# Nanobody variants against cellobiose PTS EIIA

The target is the EIIA component of the cellobiose PTS from Lactobacillaceae.

Target sequence: MVEDERMQVIMGLIMHGGNAKSQAFQAIQLAKVGDFDGAKAAIAQADQSIKAAHDTQTDMLTKEAQGEHAKVDLYMVHAQDHVMNGITFRDLAVEMIAIYQKITDK

Starting nanobody (VHH), numbered sequentially along the chain: DVQLVESGGGLVQAGGSLRLSCAASGFTFSKYILYWGRQAPGKGREWVSGIRVSGDLTAYASSVKGRFTISRDNAKNTLYLQMNNLKPEDTALYYCARKPKGAQGFETGAYWGQGTQVTVSS

The predicted pose of the binder on its target:
Amino acid sequence: MVEDERMQVIMGLIMHGGNAKSQAFQAIQLAKVGDFDGAKAAIAQADQSIKAAHDTQTDMLTKEAQGEHAKVDLYMVHAQDHVMNGITFRDLAVEMIAIYQKITDK
Amino acid sequence: DVQLVESGGGLVQAGGSLRLSCAASGFTFSKYILYWGRQAPGKGREWVSGIRVSGDLTAYASSVKGRFTISRDNAKNTLYLQMNNLKPEDTALYYCARKPKGAQGFETGAYWGQGTQVTVSS
């Protein structure tokens, strides 16, 4: 993998993971004030950001299988941390929304 | 019909405070979740804060939490945003909005006012 292409993957993973986390946080805030339609939409956006991160990684895995081996360094590990944070936060946000829904239903 | 009129914007030094107001008419104010949003030059619209119909629960974007306080006065049909410790990145057109019904996308036309400009100088 050429260095410019690798750095674009790293930047993309950071952006997509950060977007997923921000959108999941927004979902929690909307649920808190009773906007559950908005919360659901924000989770859907977070899922799109996570999918974009996975699609970026799939491109790398395809090149790996073709013999274009990616360099794994602290930049790539840091980028992966952003993706995992986004996924974890999104999953917790879904549980928080369910809690707010149950409280509002009472 | 539905009208939302924002006021209270202006020029303020970083670290300063402003209080925005949103006068509402044409609907039953106390029945709706209300929002503040903002749009900085060259950027998309950003949700800032929301408040439940009862006024007892409030929510904030992480960029403003701890600095901004949303409130409502259902007797006066007025929504407020107290903005403290303002930063240059808070510079934007601020508008109030009534929560749209339904799913994201086709509710993007949620009614909002023309906005009030807030400019924070360093």

None of these binders has been made or assayed, and all structures and binding effects are computed predictions.

## Y35H and L57R

The binder changes from Y to H at position 35 in CDR1 and from L to R at position 57 in CDR2. Y35 rests against target L30 and D35 and hydrogen-bonds to the latter, while L57 only grazes target K32 and V33.

For this variant, the predicted strength of binding grows, and it becomes the parent. H35 keeps the hydrogen bond but loses target L30, and binder K99 stops packing against target D35. R57 lies along target K32 and hydrogen-bonds to target T104, which may outweigh those losses.

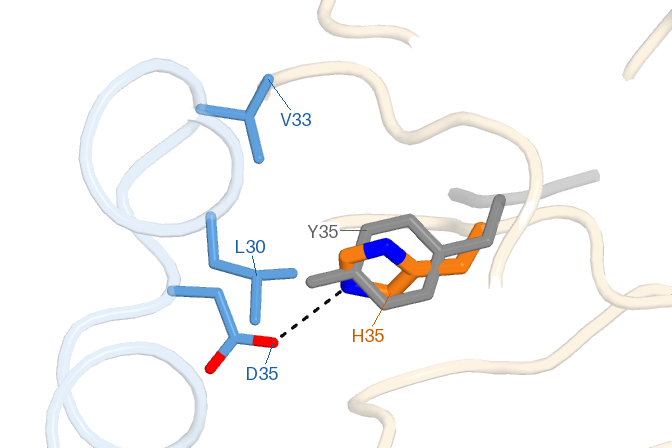
Y35H, with the old side chain in gray, the new one in orange, and target L30, V33 and D35 in blue. Each close-up shows one of several predicted models, with close polar atoms joined by dashes; the text goes by what most predictions agree on, which may be fewer bonds.

## H35Y

Binder position 35 goes from H back to Y. The histidine contacts and hydrogen-bonds to target D35.

The modelled interface after H35Y is plausibly more stable, and this variant is the new parent. Y35 regains target L30 and binder K99 packs against target D35 again, although binder W47 loses L30 and binder T58 loses its backbone hydrogen bond to target K32. Tyrosine seems to suit the site by reaching both a nonpolar side chain and a carboxylate. Only L57R now differs from the start, so it accounts for the gain so far.

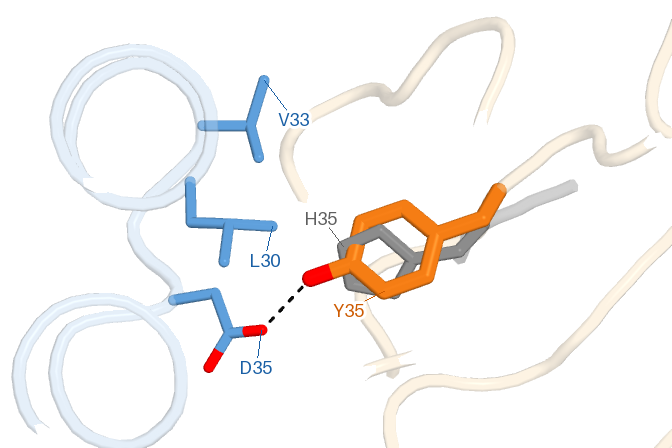
H35Y beside target L30, V33 and D35.

## I33M and Y35Q

CDR1 changes from I to M at position 33 and from Y to Q at position 35. Binder I33 covers target V33, G34 and D35, where a helix runs into a loop, and Y35 spans target L30 and D35.

These mutations severely compromise predicted affinity, and the parent stays. The model finds no reliable placement, so new contacts are unknown. Two flexible side chains may fit less snugly than a branched one and a ring.

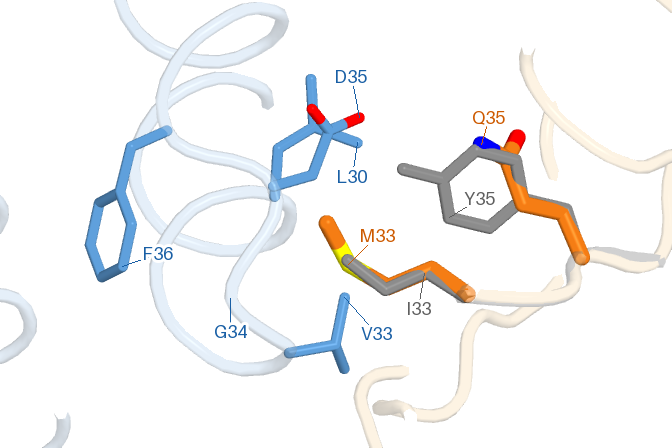
I33M and Y35Q laid onto the parent's pose, with target L30, V33, G34 and D35.

## R57I and K99R

The mutations are R to I at position 57 and K to R at position 99 in CDR3. R57 lies against target K32 and hydrogen-bonds to its backbone and to target T104. K99 packs against target D35 and forms a salt bridge with it.

If both are applied, binding is expected to go down sharply, so neither is kept. I57 still touches K32 but its side chain cannot hydrogen-bond, and R99 keeps the salt bridge without the packing. Either loss could matter, and restored contacts at binder W47 and T58 do not compensate.

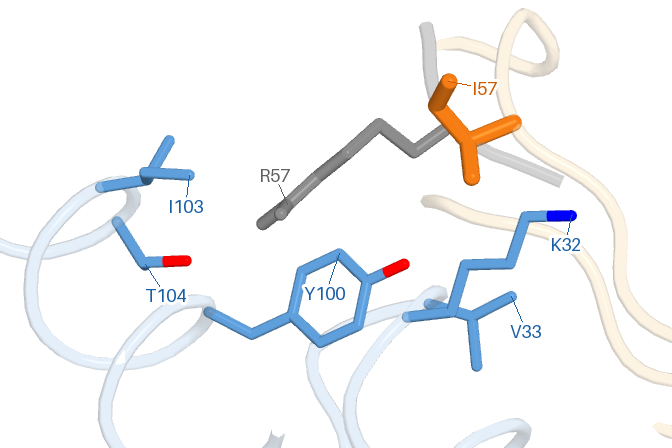
R57I among target K32, V33, Y100, I103 and T104.

## G105N

CDR3 changes from G to N at position 105, where the glycine has no consistent contact with the target.

For the G105N variant, the computed strength of binding persists at about the same level, and the parent is retained. The asparagine also finds no steady partner, which probably explains why it matters so little.

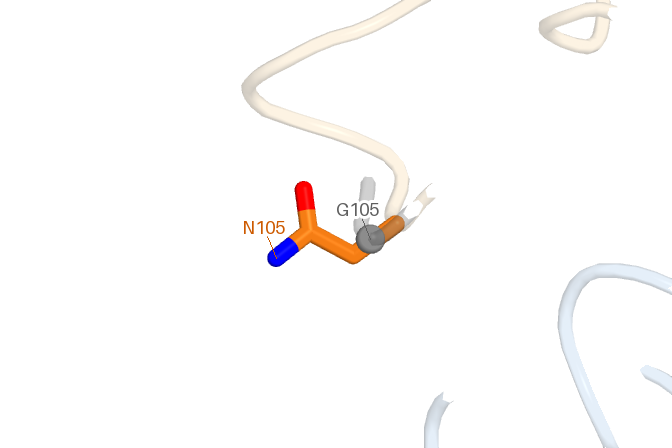
G105N, with no target residue near enough to draw.

## Y35T and G102L

This variant has Y to T at position 35 and G to L at position 102 in CDR3. Y35 engages target L30 and D35, whereas G102 only brushes target D37 and G38.

The modelled interface is plausibly far less stable, and the variant is dropped. No dependable complex emerges. Threonine is probably too short to stand in for tyrosine, though leucine could also crowd the target or restrict the loop.

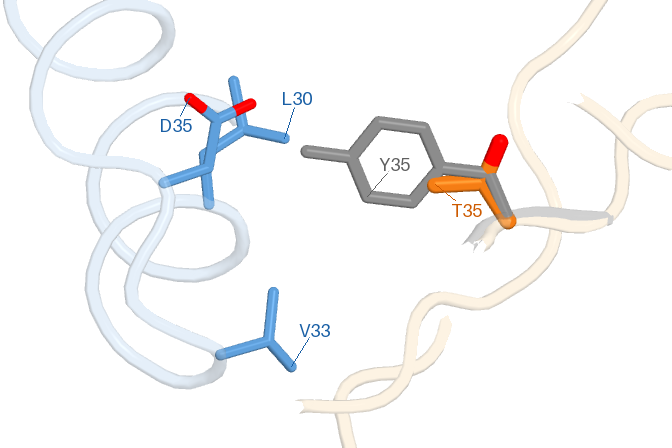
Y35T superimposed on the parent's pose, near target L30, V33 and D35.

## R57T and A103K

The binder goes from R to T at position 57 and from A to K at position 103 in CDR3. R57 links target K32 and T104, and A103 sits at the fringe of target D37 and A41.

The pair compromises predicted affinity and is not carried forward. T57 touches K32 but makes neither of arginine's hydrogen bonds, and binder W47 loses target Q26. Binder K103 merely skims D37 without forming a salt bridge, so it seems to offer little in return.

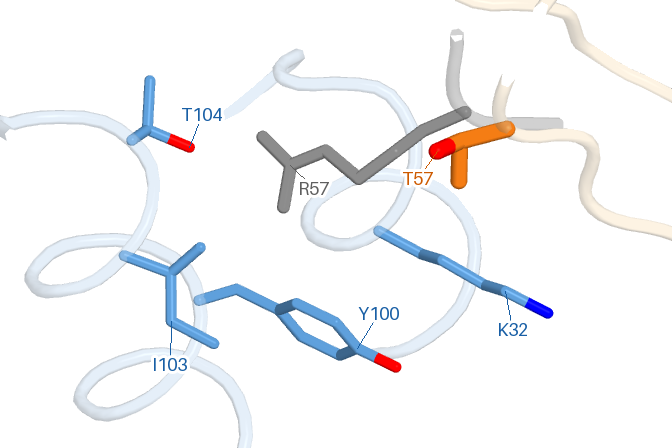
R57T with target K32, Y100, I103 and T104.

## G50Y and A59G

CDR2 changes from G to Y at position 50 and from A to G at position 59. G50 lightly touches target V33, and A59 nestles against target Q29 and K32.

With both applied, binding is predicted to fall steeply, and the parent stands. The binder cannot be placed with confidence. A tyrosine may not fit where the helix approaches G50, while G59 gives up a packing methyl group; the two effects are not separated here.

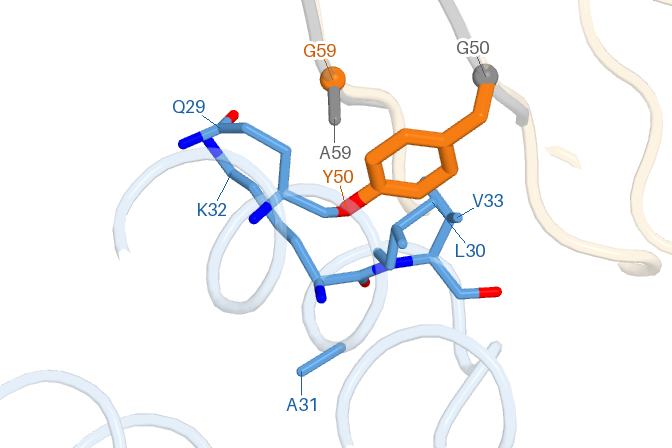
A59G and G50Y laid onto the parent's pose, along target Q29 to V33.

## R57L and Q104T

The mutations are R to L at position 57, restoring the starting residue, and Q to T at position 104 in CDR3. R57 hydrogen-bonds to target K32 and T104, while binder Q104 scarcely reaches target G38 and A41.

For this variant, the predicted strength of binding shrinks greatly, and it is set aside. L57 only grazes target K32 and V33, and the new threonine remains marginal beside target D37, G38 and A41. Losing arginine's bonds is a likely cause, although the CDR3 mutation may contribute.

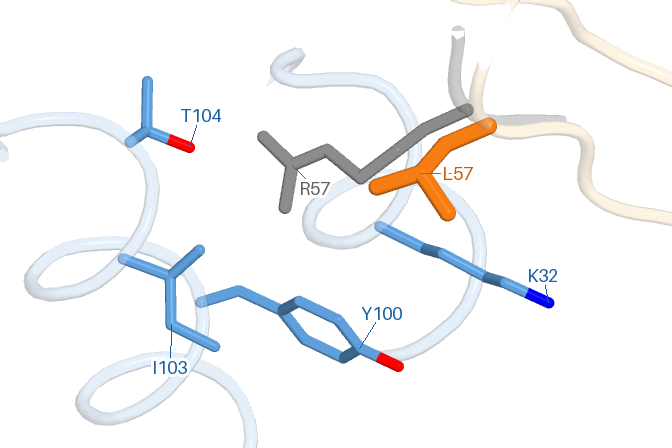
R57L near target K32, Y100, I103 and T104.

## Y35D and G102N

Here the binder changes from Y to D at position 35 and from G to N at position 102. The tyrosine contacts target L30 and D35, and the glycine lies at the edge of target D37 and G38.

The computed interface is plausibly much less stable, so the parent is unchanged. There is no trustworthy bound structure to inspect. An aspartate here would lack the ring and face the target's own D35, making repulsion a reasonable guess. Replacing the glycine may carry a separate cost.

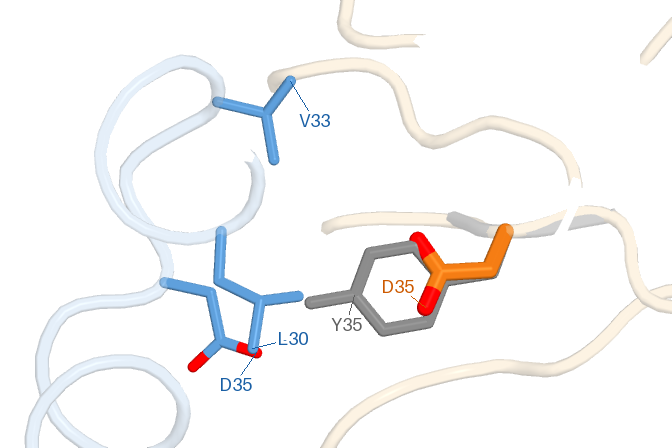
Y35D overlaid on the parent's pose, with target L30, V33 and D35.

## Y35W

The sole mutation is Y to W at position 35. The tyrosine leans on target L30 and D35 and donates a hydrogen bond to the aspartate.

Y35W compromises predicted affinity and is not kept. Tryptophan holds on to L30 but loses both the packing and the bond with D35. Histidine shows the opposite pattern, which suggests that the position needs both partners at once.

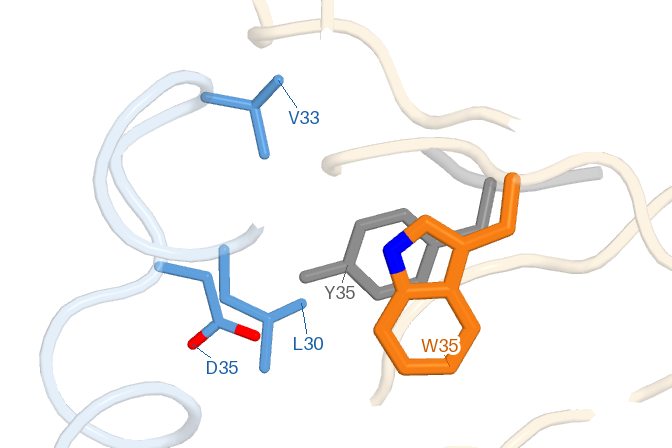
Y35W next to target L30, V33 and D35.

## G50Y and R52N

CDR2 changes from G to Y at position 50 and from R to N at position 52. Both original residues meet target V33, G50 faintly and R52 through close packing.

If these are applied, binding is expected to drop a long way, and the parent remains. The model settles on no convincing arrangement. Both variants containing Y50 behave this way, which points to crowding, but neither tests it alone, and the shorter N52 may also lose V33.

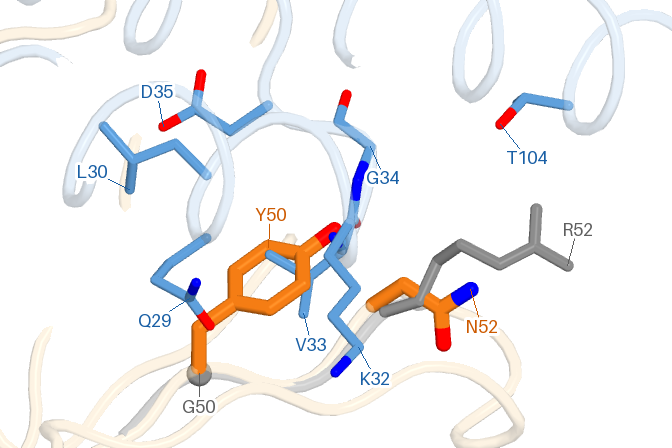
R52N and G50Y laid onto the parent's pose, with target residues including Q29, K32 and V33.

## G50E and K99N

This variant combines G to E at position 50 with K to N at position 99. G50 just reaches target V33, and K99 pairs its positive charge with target D35.

The computed strength of binding shrinks drastically, and the variant is discarded. Its position on the target is too uncertain to assign contacts. Asparagine cannot form the salt bridge, and glutamate would bring bulk and charge next to a valine, so either could be responsible.

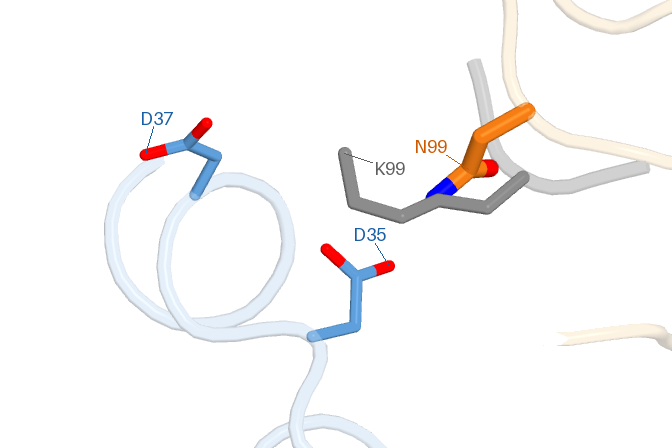
K99N superimposed on the parent's pose, beside target D35 and D37.

## R57E

A change from R to E at position 57 reverses the charge of the side chain that runs along target K32 and bonds to its backbone and to target T104.

The modelled interface after R57E is plausibly less stable, so the parent keeps arginine. E57 makes only glancing contact with target K32 and V33, although binder W47 regains target L30. A carboxylate cannot donate hydrogen bonds as arginine does, and any attraction to the lysine appears insufficient to replace them.

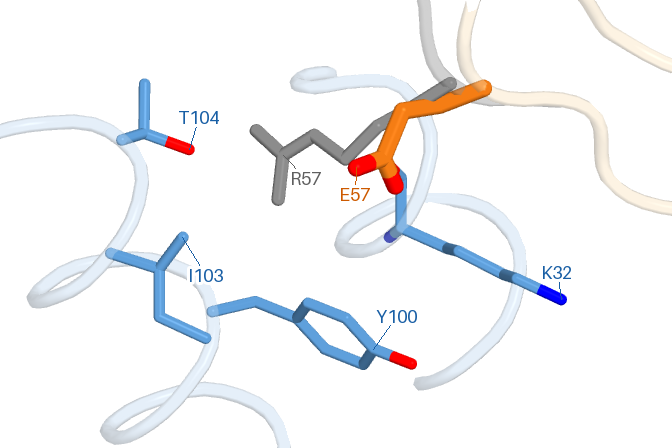
R57E among target K32, Y100, I103 and T104.

## F106W

CDR3 changes from F to W at position 106. The phenylalanine makes no lasting contact with the target.

The F106W mutation spares predicted affinity, leaving it about level, and the parent is not replaced. The tryptophan also makes no steady contact, so the larger ring apparently goes unused in this version of the loop.

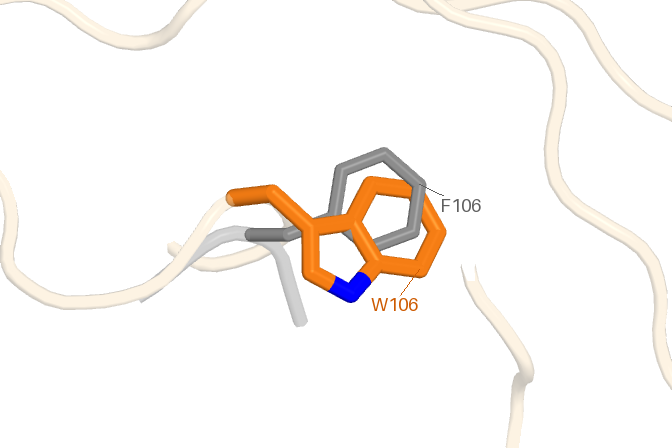
F106W, with no target residue close enough to show.

## R52Q and R57N

The CDR2 mutations are R to Q at position 52 and R to N at position 57. R52 rests on target V33, and R57 connects target K32 and T104.

If both are applied, binding is predicted to go down, and neither is adopted. Q52 hardly reaches V33, while N57 skims K32 and V33 without the hydrogen bonds. Both amides can donate such bonds, so their shorter reach is a likely problem.

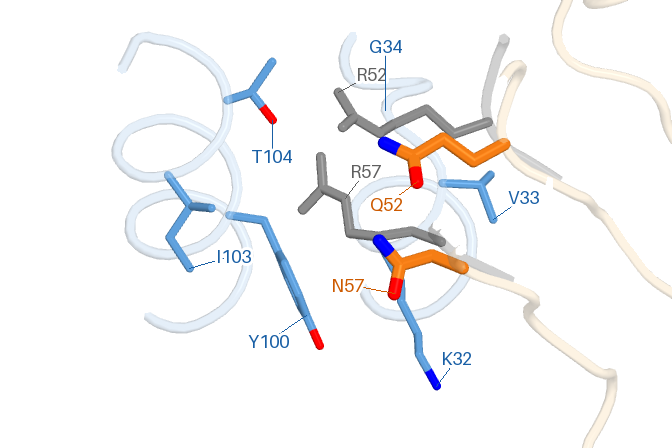
R57N and R52Q with target residues including K32, V33 and T104.

## P100L and F106W

CDR3 changes from P to L at position 100 and from F to W at position 106. Neither original residue touches the target consistently.

For this variant, the predicted strength of binding grows, and it becomes the parent. W106 now packs against target Q26 and L30, and binder W47 regains L30, while L100 has no steady target contact. Since F106W alone changes little, removing the proline may let the loop bring tryptophan onto the helix. P100L is not tried alone, so an independent effect remains possible.

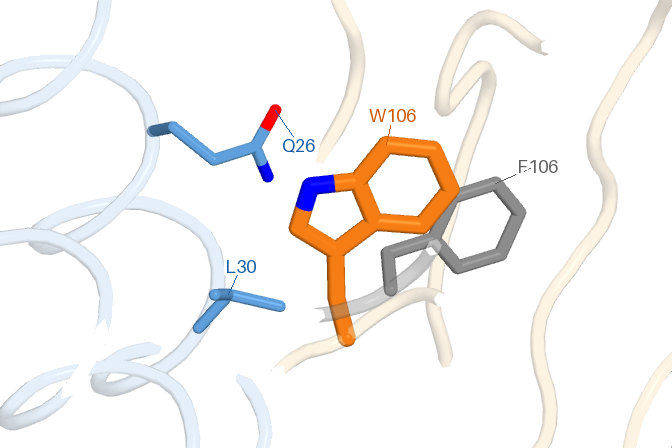
F106W beside target Q26 and L30.

## L57R, P100L and F106W together

The best design overall carries these three mutations. Its predicted binding is far better than that of the start, and its interface is modelled with moderate confidence.

Final sequence: DVQLVESGGGLVQAGGSLRLSCAASGFTFSKYILYWGRQAPGKGREWVSGIRVSGDRTAYASSVKGRFTISRDNAKNTLYLQMNNLKPEDTALYYCARKLKGAQGWETGAYWGQGTQVTVSS

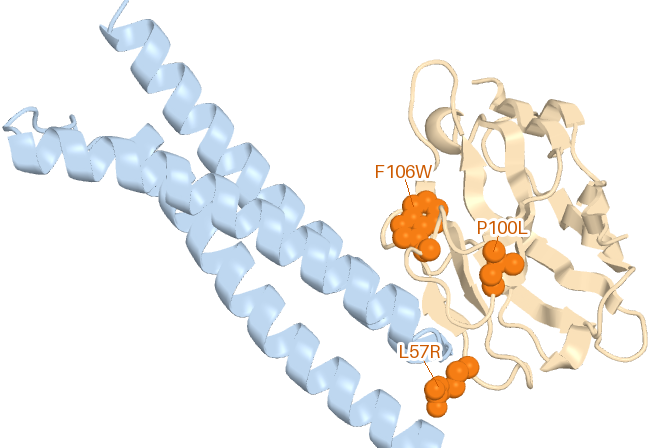
The whole final complex, with the target in pale blue, the binder in pale orange, and side chains that differ from the start as orange spheres.

The predictions favor a binder that covers the target helix from Q26 to V33 and the following loop at G34 and D35. Binder position 35 does best with tyrosine, which reaches target L30 while hydrogen-bonding to D35. Position 57 does best with arginine, a long donor that bonds to the target's K32 backbone and T104 and, in the final model, also lies against target Y100.

Around these, the favored binder keeps K99 for the salt bridge to target D35, I33 and R52 against target V33, and W47 and the small A59 along the helix. Tryptophan at 106 adds aromatic packing when accompanied by L100. Binder K65 lies near the like charge of target K32, but no variant tests its effect.

The predictions argue against shorter or acidic side chains at 57 and against replacements at 35 that meet only one of tyrosine's partners. They also suggest avoiding bulk at binder G50 and G102 and substitutions at I33, R52, A59 and K99, although that evidence comes entirely from paired mutations.